Interviewer: An arginine stands out on this target, its long, charged side chain next to a patch of hydrophobic residues. The protein is ribonuclease P protein component 2 from a Candidatus Bathyarchaeota archaeon, and we have a 77-residue minibinder for it.

Target: MPVRGTGRRYLAISLDGGDAYSEQEVSDALYQAVRELFGYFGVSGLQPRLIEYDEETRKGIVRCSRSHTREMRAALALITEISNNDAAVRVTGASGTIKSLKANAASK

Starting binder: NEYPEERRPYLEALMSVLDDPEDGKTAQKKEIEELEKKPPETKEGQIMGYKILRAAANIIGEPAMAKRISKKIKELQ

The two are predicted to dock like this:
């Protein structure tokens, strides 16, 4: 059962550089960055997950534990390559819900 | 316990930058430079520390610093 303070946070991301990457490649890179930076215990705490990723626009949504949003941003900032090609991940928004996150992106 | 203690100052520097990349930039740059001078004991720790500092340098818009740090990483690999 969830307890108070175990909520989720959704981060809008945009990938720069390199070739087009599959959703699975981005997911693997995300998981690897968290594991490399924080270890397997950190993976359990952060609960990182790529919720969606559009290969054409290179935009996606990452979910993590609300209490570890800072750590999640740090892991994303460390990603400099995916499948041996240059990449960079920028966080372009953060919200407690996917609906709010997408509404903010659409306001441009 | 898979998380090396020596990594904490580097992570705190990066997280501080991510919290407010536009405020305190001069102090943030100075902290990155100070941490760059105090590498961990192991090659693996040094590489990870530099990767964290490079990320911080990119966030605060210091491309020359990021390039310099990338060079140090390549020399260790």
């Amino acid at each position: 059962m969830p307890v108070r303070g175990t909520g989720r946070r959704y981060l809008a991301i945009s990938l720069d550089g390199g070739d087009a990457y599959s959703e699975q490649e981005v997911s693997d890179a995300l998981y690897q960055a968290v594991r490399e930076l924080f270890g397997y215990f950190g993976v359990s705490g952060l609960q990182p997950r790529l919720i969606e990723y559009d290969e054409e626009t290179r935009k996606g949504i990452v979910r993590c534990s609300r209490s570890h949003t800072r750590e999640m941003r740090a892991a994303l900032a460390l990603i400099t390559e995916i499948s041996n090609n240059d990449a960079a991940v920028r966080v372009t928004g953060a919200s407690g819900t996917i609906k709010s996150l997408k509404a903010n992106a659409a306001s441009k | 316990n898979e998380y090396p203690e020596e990594r904490r100052p580097y992570l705190e520097a990066l997280m501080s930058v991510l919290d407010d990349p536009e405020d305190g930039k001069t102090a943030q740059k100075k902290e990155i430079e100070e941490l760059e001078k105090k590498p961990p004991e192991t090659k693996e720790g040094q590489i990870m520390g530099y990767k964290i500092l490079r990320a911080a340098a990119n966030i605060i818009g210091e491309p020359a610093m990021a390039k310099r740090i990338s060079k140090k990483i390549k020399e260790l690999q």

How do they meet?

Designer: That arginine, R70, forms a salt bridge with the binder's D19. Along binder helix 1, L11, M15, L14 and L18 cover the target's F38 and A74. From binder helix 3, I52 and A55 meet the target's L37, A77 and L78. All structures and binding outcomes here are predictions from modelled interfaces, not measurements.

Interviewer: What does S16N/A64K do to the binder?

Designer: It ranks higher and becomes the baseline. In helix 1, S16 only grazes the target's R70, whereas the longer asparagine hydrogen-bonds to it. Position 64, in helix 4, has no lasting target contact either way. The new bond is a plausible cause, but the substitutions aren't separated.

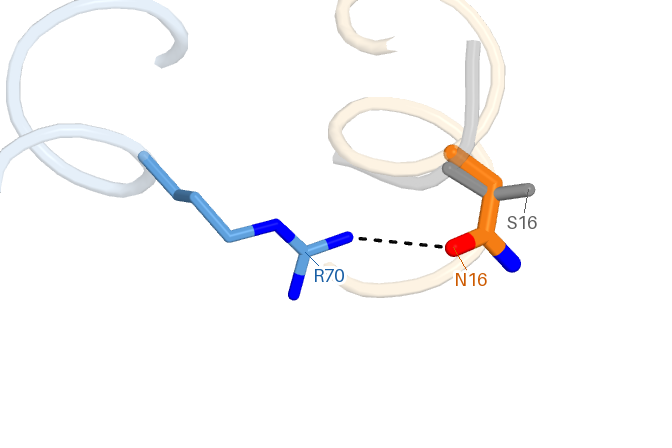
S16N beside R70, with the old side chain gray, the new one orange and the target blue. Only one of the repeated predictions is pictured each time, with dashes for its possible hydrogen bonds; a bond that most other predictions lack is treated as absent in the text.

Interviewer: And L18V, in helix 1?

Designer: Predicted affinity falls. Leucine lies against the target's R73, A74 and A77. Valine trades A77 for R70, and the binder's N16 loses its hydrogen bond. Despite contacts gained by helix 3, the shorter side chain seems a poorer fit.

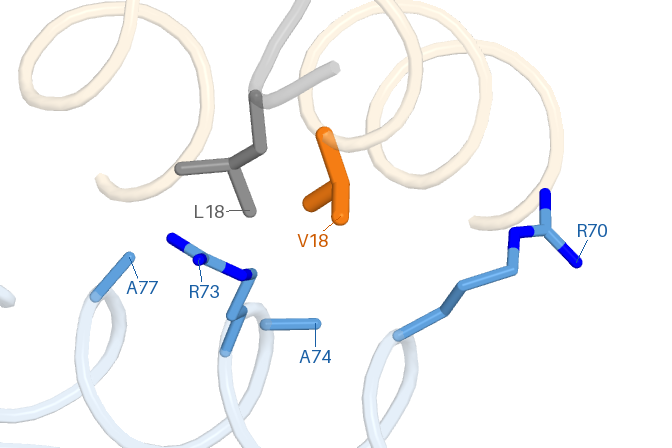
L18V with the target's R70, R73, A74 and A77.

Interviewer: What about E2D/L18I?

Designer: This mutant ranks worse. In the binder's N-terminal loop, E2 rests on the target's F41 and G42, while aspartate hydrogen-bonds to the backbone of Y40 and F41. Isoleucine misses the target's A77, and the N16 bond to R70 goes, echoing valine, though either substitution could be responsible.

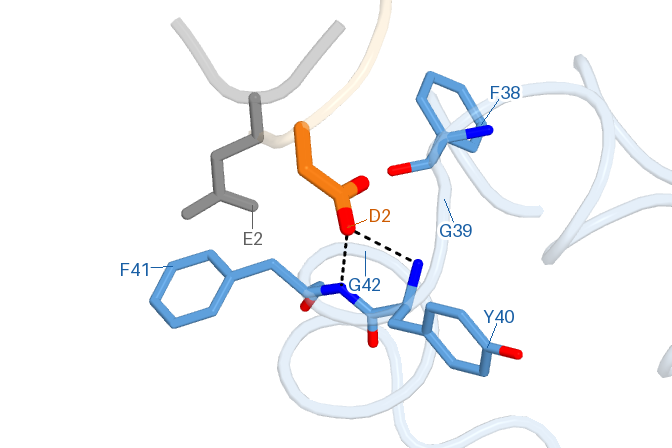
E2D near target residues F38 to G42, with the old binder laid onto the new pose.

Interviewer: Suppose we take E2S/M48S.

Designer: It underperforms in silico. E2 gives up the target's F41 and G42, and M48, in helix 3, gives up E36, L37 and L78. Neither serine keeps a steady contact, probably for lack of reach.

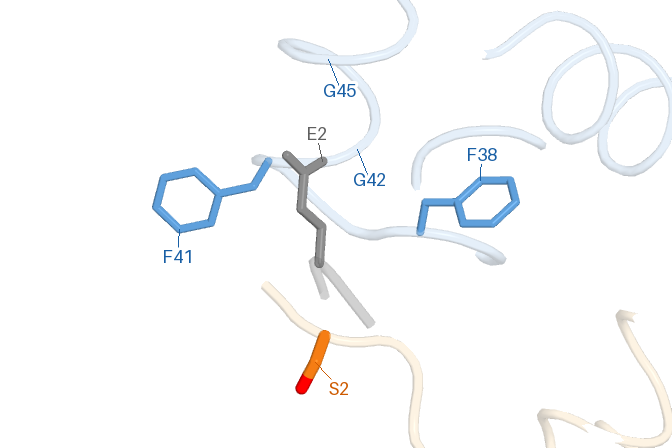
E2S with the target's F38, F41, G42 and G45.

Interviewer: How does E2F fare?

Designer: Predicted affinity rises, and it joins the baseline. Phenylalanine keeps the target's F41 and G42 and adds F38, G45, L46 and H68. Glycines have no side chain, so they likely leave room for a ring to settle among the hydrophobic neighbours. The binder's L18 also gains a backbone hydrogen bond to R73, while its R7 loses one to E36.

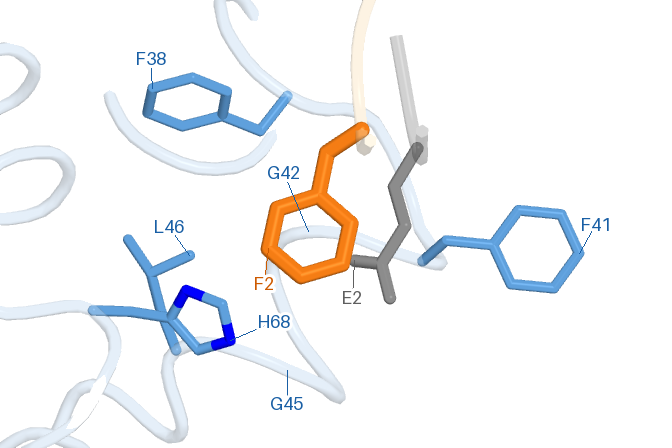
E2F among the target's F38, F41, G42, G45, L46 and H68.

Interviewer: What happens with R7Y?

Designer: It ranks lower. From helix 1, arginine hydrogen-bonds to the backbone of the target's L37, which tyrosine merely brushes. The L18 bond to R73 also disappears. A flexible donor may suit this spot better than a rigid ring.

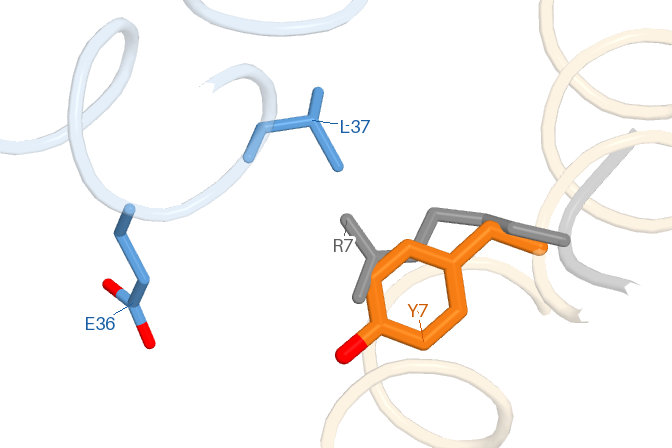
R7Y beside the target's E36 and L37.

Interviewer: And Y10H/I52L?

Designer: The pair outperforms the baseline in silico and is carried forward. Position 10, in helix 1, stays off the target, and L52 meets the target's L37 and L78 as isoleucine does. The differences lie elsewhere: the binder's Y3 gains L37, L14 gains A77, and R8 forms a salt bridge with E71, while R7 and L11 let go of L37. That suggests a resettled interface, with neither substitution clearly responsible.

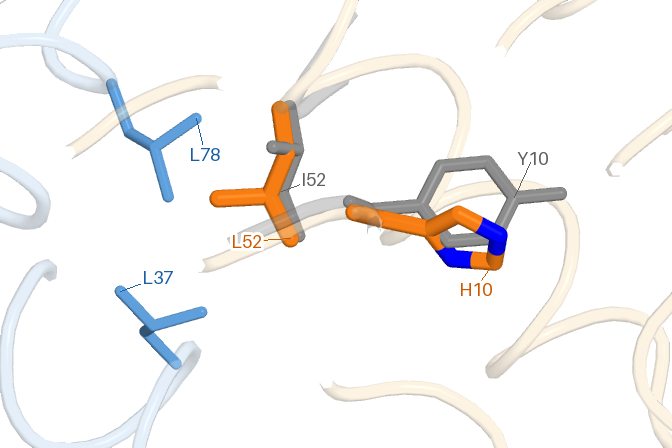
I52L and Y10H, with the target's L37 and L78.

Interviewer: Where does L11V/K51R land?

Designer: It ranks below the baseline. Valine in helix 1 keeps the target's F38. In helix 3, lysine only skims L78, whereas arginine lies against it and forms a salt bridge with E36. However, the binder's Y3 loses L37 and R8 loses E71, so a new salt bridge needn't mean a net gain.

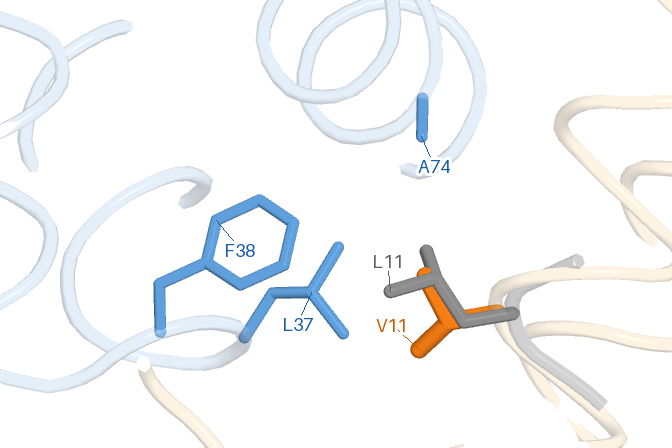
L11V with the target's L37, F38 and A74.

Interviewer: What of Y3R/D19W?

Designer: Predicted affinity falls sharply. The loop's Y3 covers the target's L37 and F38. Arginine instead pairs with E71, which the binder's R8 loses. Tryptophan forfeits D19's salt bridge to R70 and finds no steady partner. Both hydrophobic cover and charge pairing suffer.

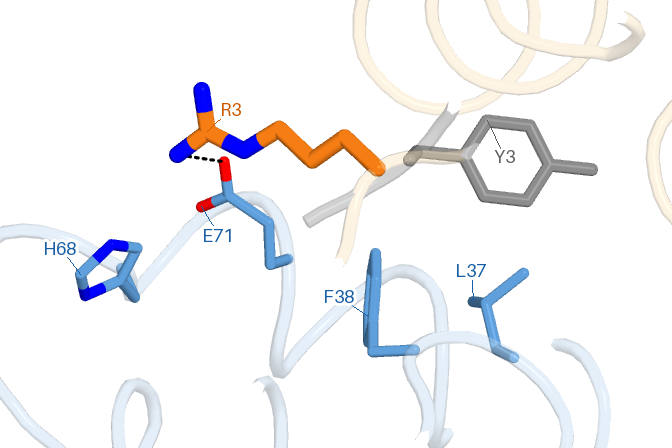
Y3R with the target's L37, F38, H68 and E71.

Interviewer: How about N16I/L18P?

Designer: It ranks far worse. Isoleucine can't make asparagine's hydrogen bond to the target's R70, and proline loses leucine's hold on R73, A74 and A77. The binder's R8 and D19 salt bridges go too. Proline lacks a backbone NH and may distort this part of helix 1.

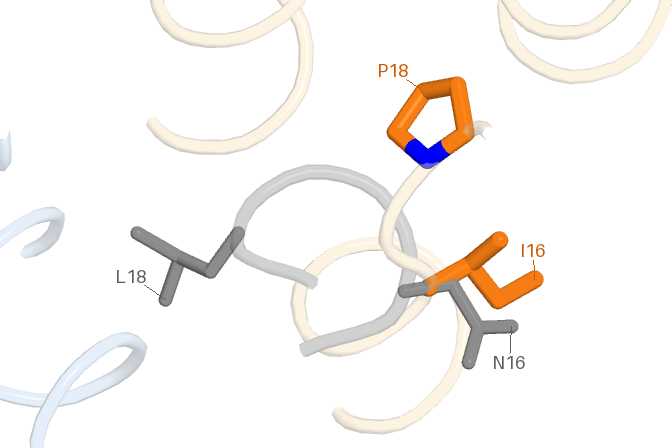
L18P and N16I, with the old binder laid onto the new pose.

Interviewer: And M15L/L18D?

Designer: This is predicted to be severely damaging. In the baseline, M15 in helix 1 lies along the target's R70 and E71, with L18 nearby. The mutant can't be placed reliably, so its contacts are unknown. A charge facing the target's A74 and A77 is plausibly costly, but M15L may contribute.

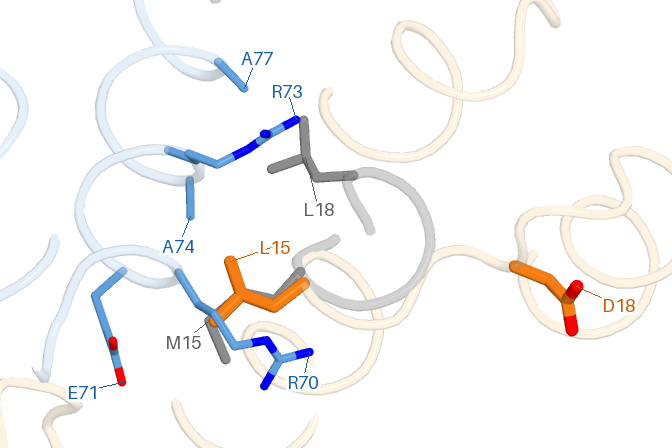
M15L and L18D laid onto the earlier pose, near the target's R70, E71, R73, A74 and A77.

Interviewer: What does F2Q/N16I give?

Designer: A lower ranking. Glutamine keeps none of the ring's contacts around the target's F41, and isoleucine again gives up the hydrogen bond to R70. The binder's R8 also loses E71. Each new side chain seems to have the wrong polarity for its surroundings.

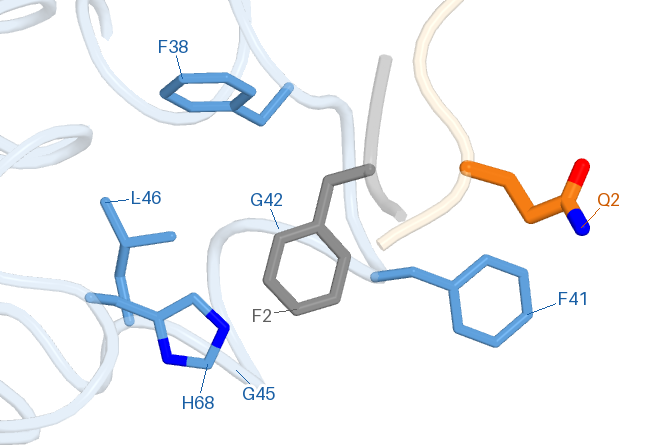
F2Q with the target's F38, F41, G42, G45, L46 and H68.

Interviewer: Over in helix 3, what about L52V/R54Y?

Designer: It underperforms badly in silico. The baseline's L52 spans the target's L37 and L78, while R54 just grazes T80. Valine may be too short, or tyrosine too bulky, but the modelled placement is too uncertain for contacts to explain it.

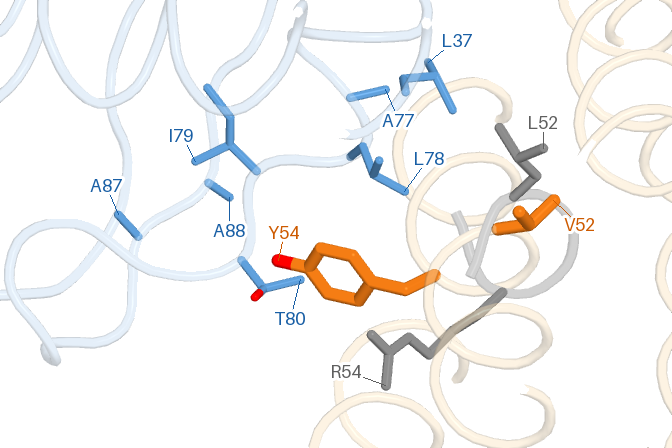
R54Y and L52V near the target's L37, A77, L78 and T80.

Interviewer: And F2E/L18I?

Designer: Predicted affinity drops. The restored glutamate finds no steady contact where the ring sat. Isoleucine keeps the target's R73 and A74 but loses A77 and the backbone hydrogen bond. The binder's Y3 gains a bond to the L37 backbone, while R8 loses E71.

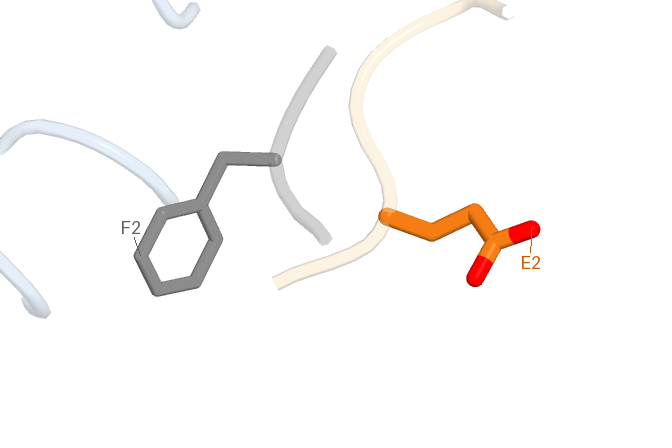
F2E, with the old binder laid onto the new pose.

Interviewer: How does M48E/L52G rank?

Designer: Far lower, and with no dependable binding geometry. M48 and L52 normally cover the target's L37 together. Glutamate could be repelled by the target's E36, while glycine removes a hydrophobic side chain and may loosen helix 3.

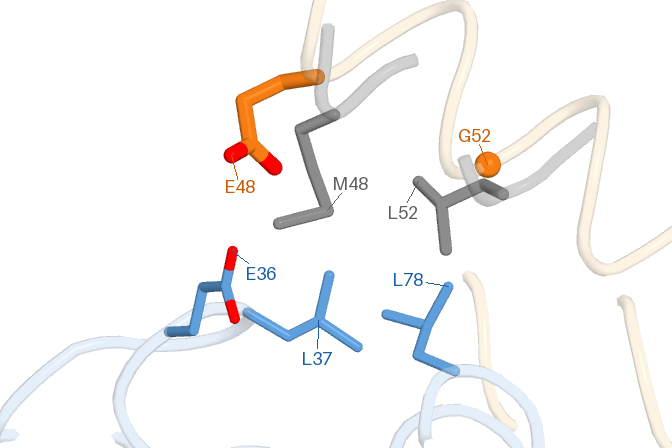
M48E and L52G laid onto the earlier pose, beside the target's E36, L37 and L78.

Interviewer: What if it's L52G/R54K?

Designer: That also ranks far worse. Lysine makes fuller contact with the target's T80 than arginine does, but glycine loses L37 and hardly reaches L78. The binder's Y3, R8 and N16 lose contacts too, so a gap at 52 may unsettle the wider interface.

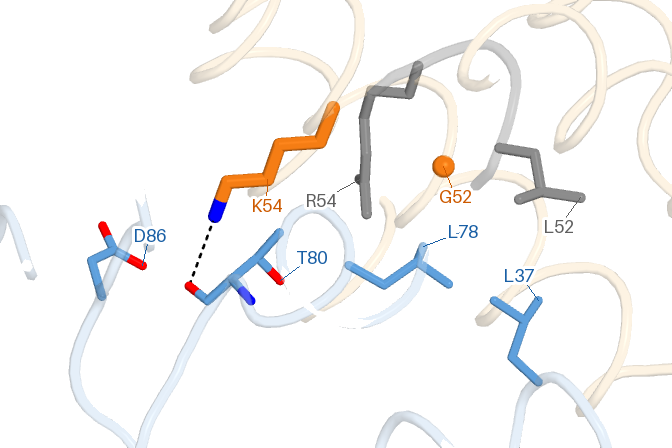
L52G and R54K with the target's L37, L78, T80 and D86.

Interviewer: What comes of Y3E/L18W?

Designer: A steep fall in predicted affinity. Glutamate retains the target's F38 but loses L37. Tryptophan retains R73 and A74, yet loses A77 and the backbone hydrogen bond, and the binder's R8 loses E71. Extra bulk at 18 brings no extra coverage.

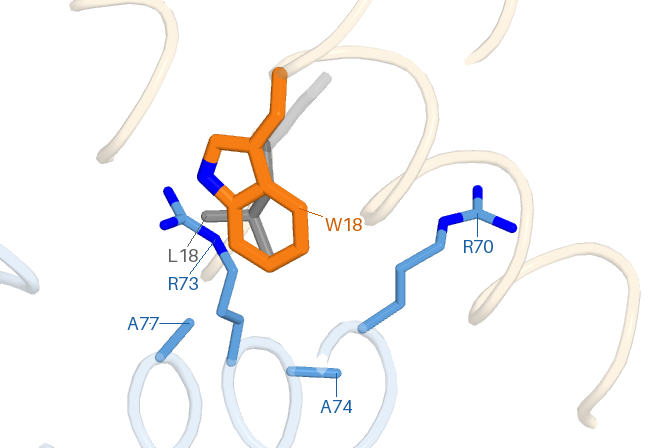
L18W with the target's R70, R73, A74 and A77.

Interviewer: And L52N alone?

Designer: It ranks worse. Asparagine is close to leucine in size, but polar, and only brushes the target's L37 and L78. The binder's F2, R8 and L14 also lose contacts. This isolated substitution suggests that the position needs hydrophobic character.

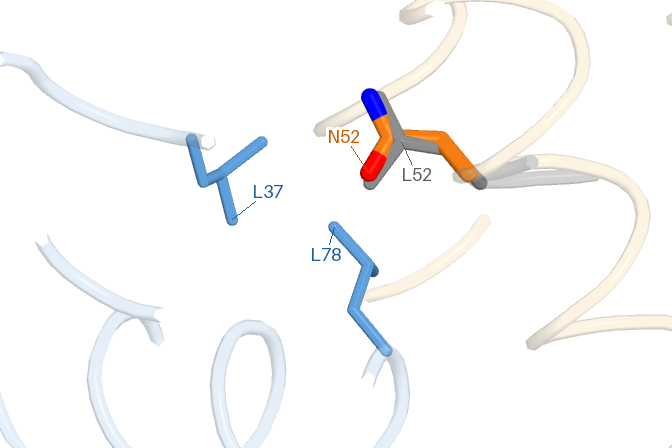
L52N beside the target's L37 and L78.

Interviewer: What about F2T/L14Y?

Designer: It is predicted to be very damaging. Threonine loses the ring's contacts. In helix 1, tyrosine keeps the target's A74 but trades A77 for R70, hydrogen-bonding to its backbone. Meanwhile, the binder's R8, N16 and L18 lose their polar contacts.

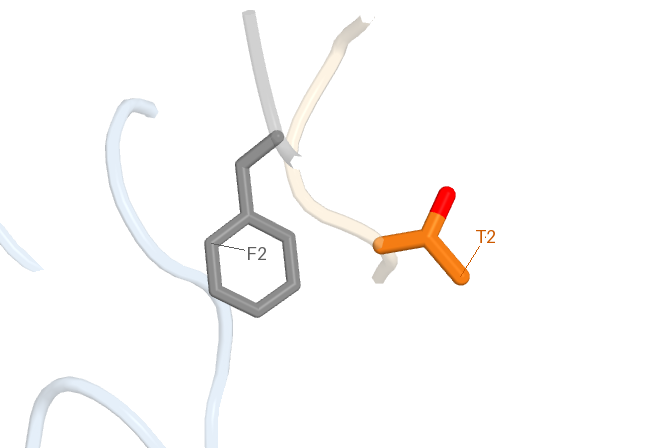
F2T, with the old binder laid onto the new pose.

Interviewer: Which design comes out best overall?

Designer: The one carrying E2F/Y10H/S16N/I52L/A64K. It ranks far higher than the start, and its predicted interface is confident.

Final binder: NFYPEERRPHLEALMNVLDDPEDGKTAQKKEIEELEKKPPETKEGQIMGYKLLRAAANIIGEPKMAKRISKKIKELQ

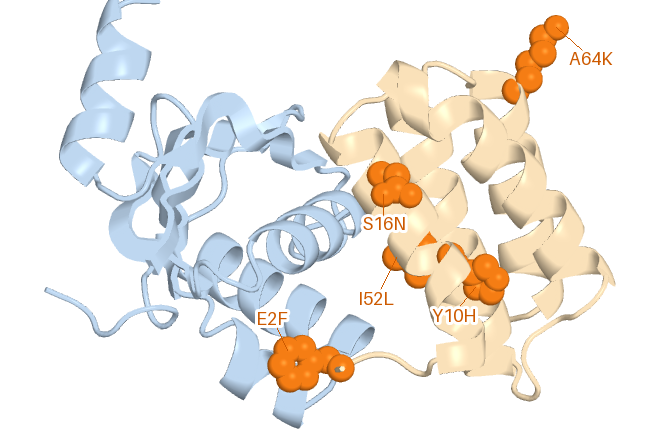
The final complex, target pale blue and binder pale orange, with side chains that differ from the start as orange spheres.

Interviewer: So what does this target want from a binder?

Designer: The predictions favor an aromatic ring at binder position 2, over the target's F38, F41, G42 and L46. They favor leucine at 18, against the target's R73, A74 and A77, and at 52, against L37 and L78. Single substitutions support those choices.

The evidence elsewhere is less direct. The binder's Y3, L11, L14, M15, M48 and A55 extend the hydrophobic cover. Its N16 and D19 offer a hydrogen bond and a negative charge to the target's R70, and its R8 offers a positive charge to E71.

The predictions argue against small or polar replacements for F2 and L52, a change of shape or charge at L18, tyrosine at 7, and gaining a polar contact at the expense of hydrophobic fit.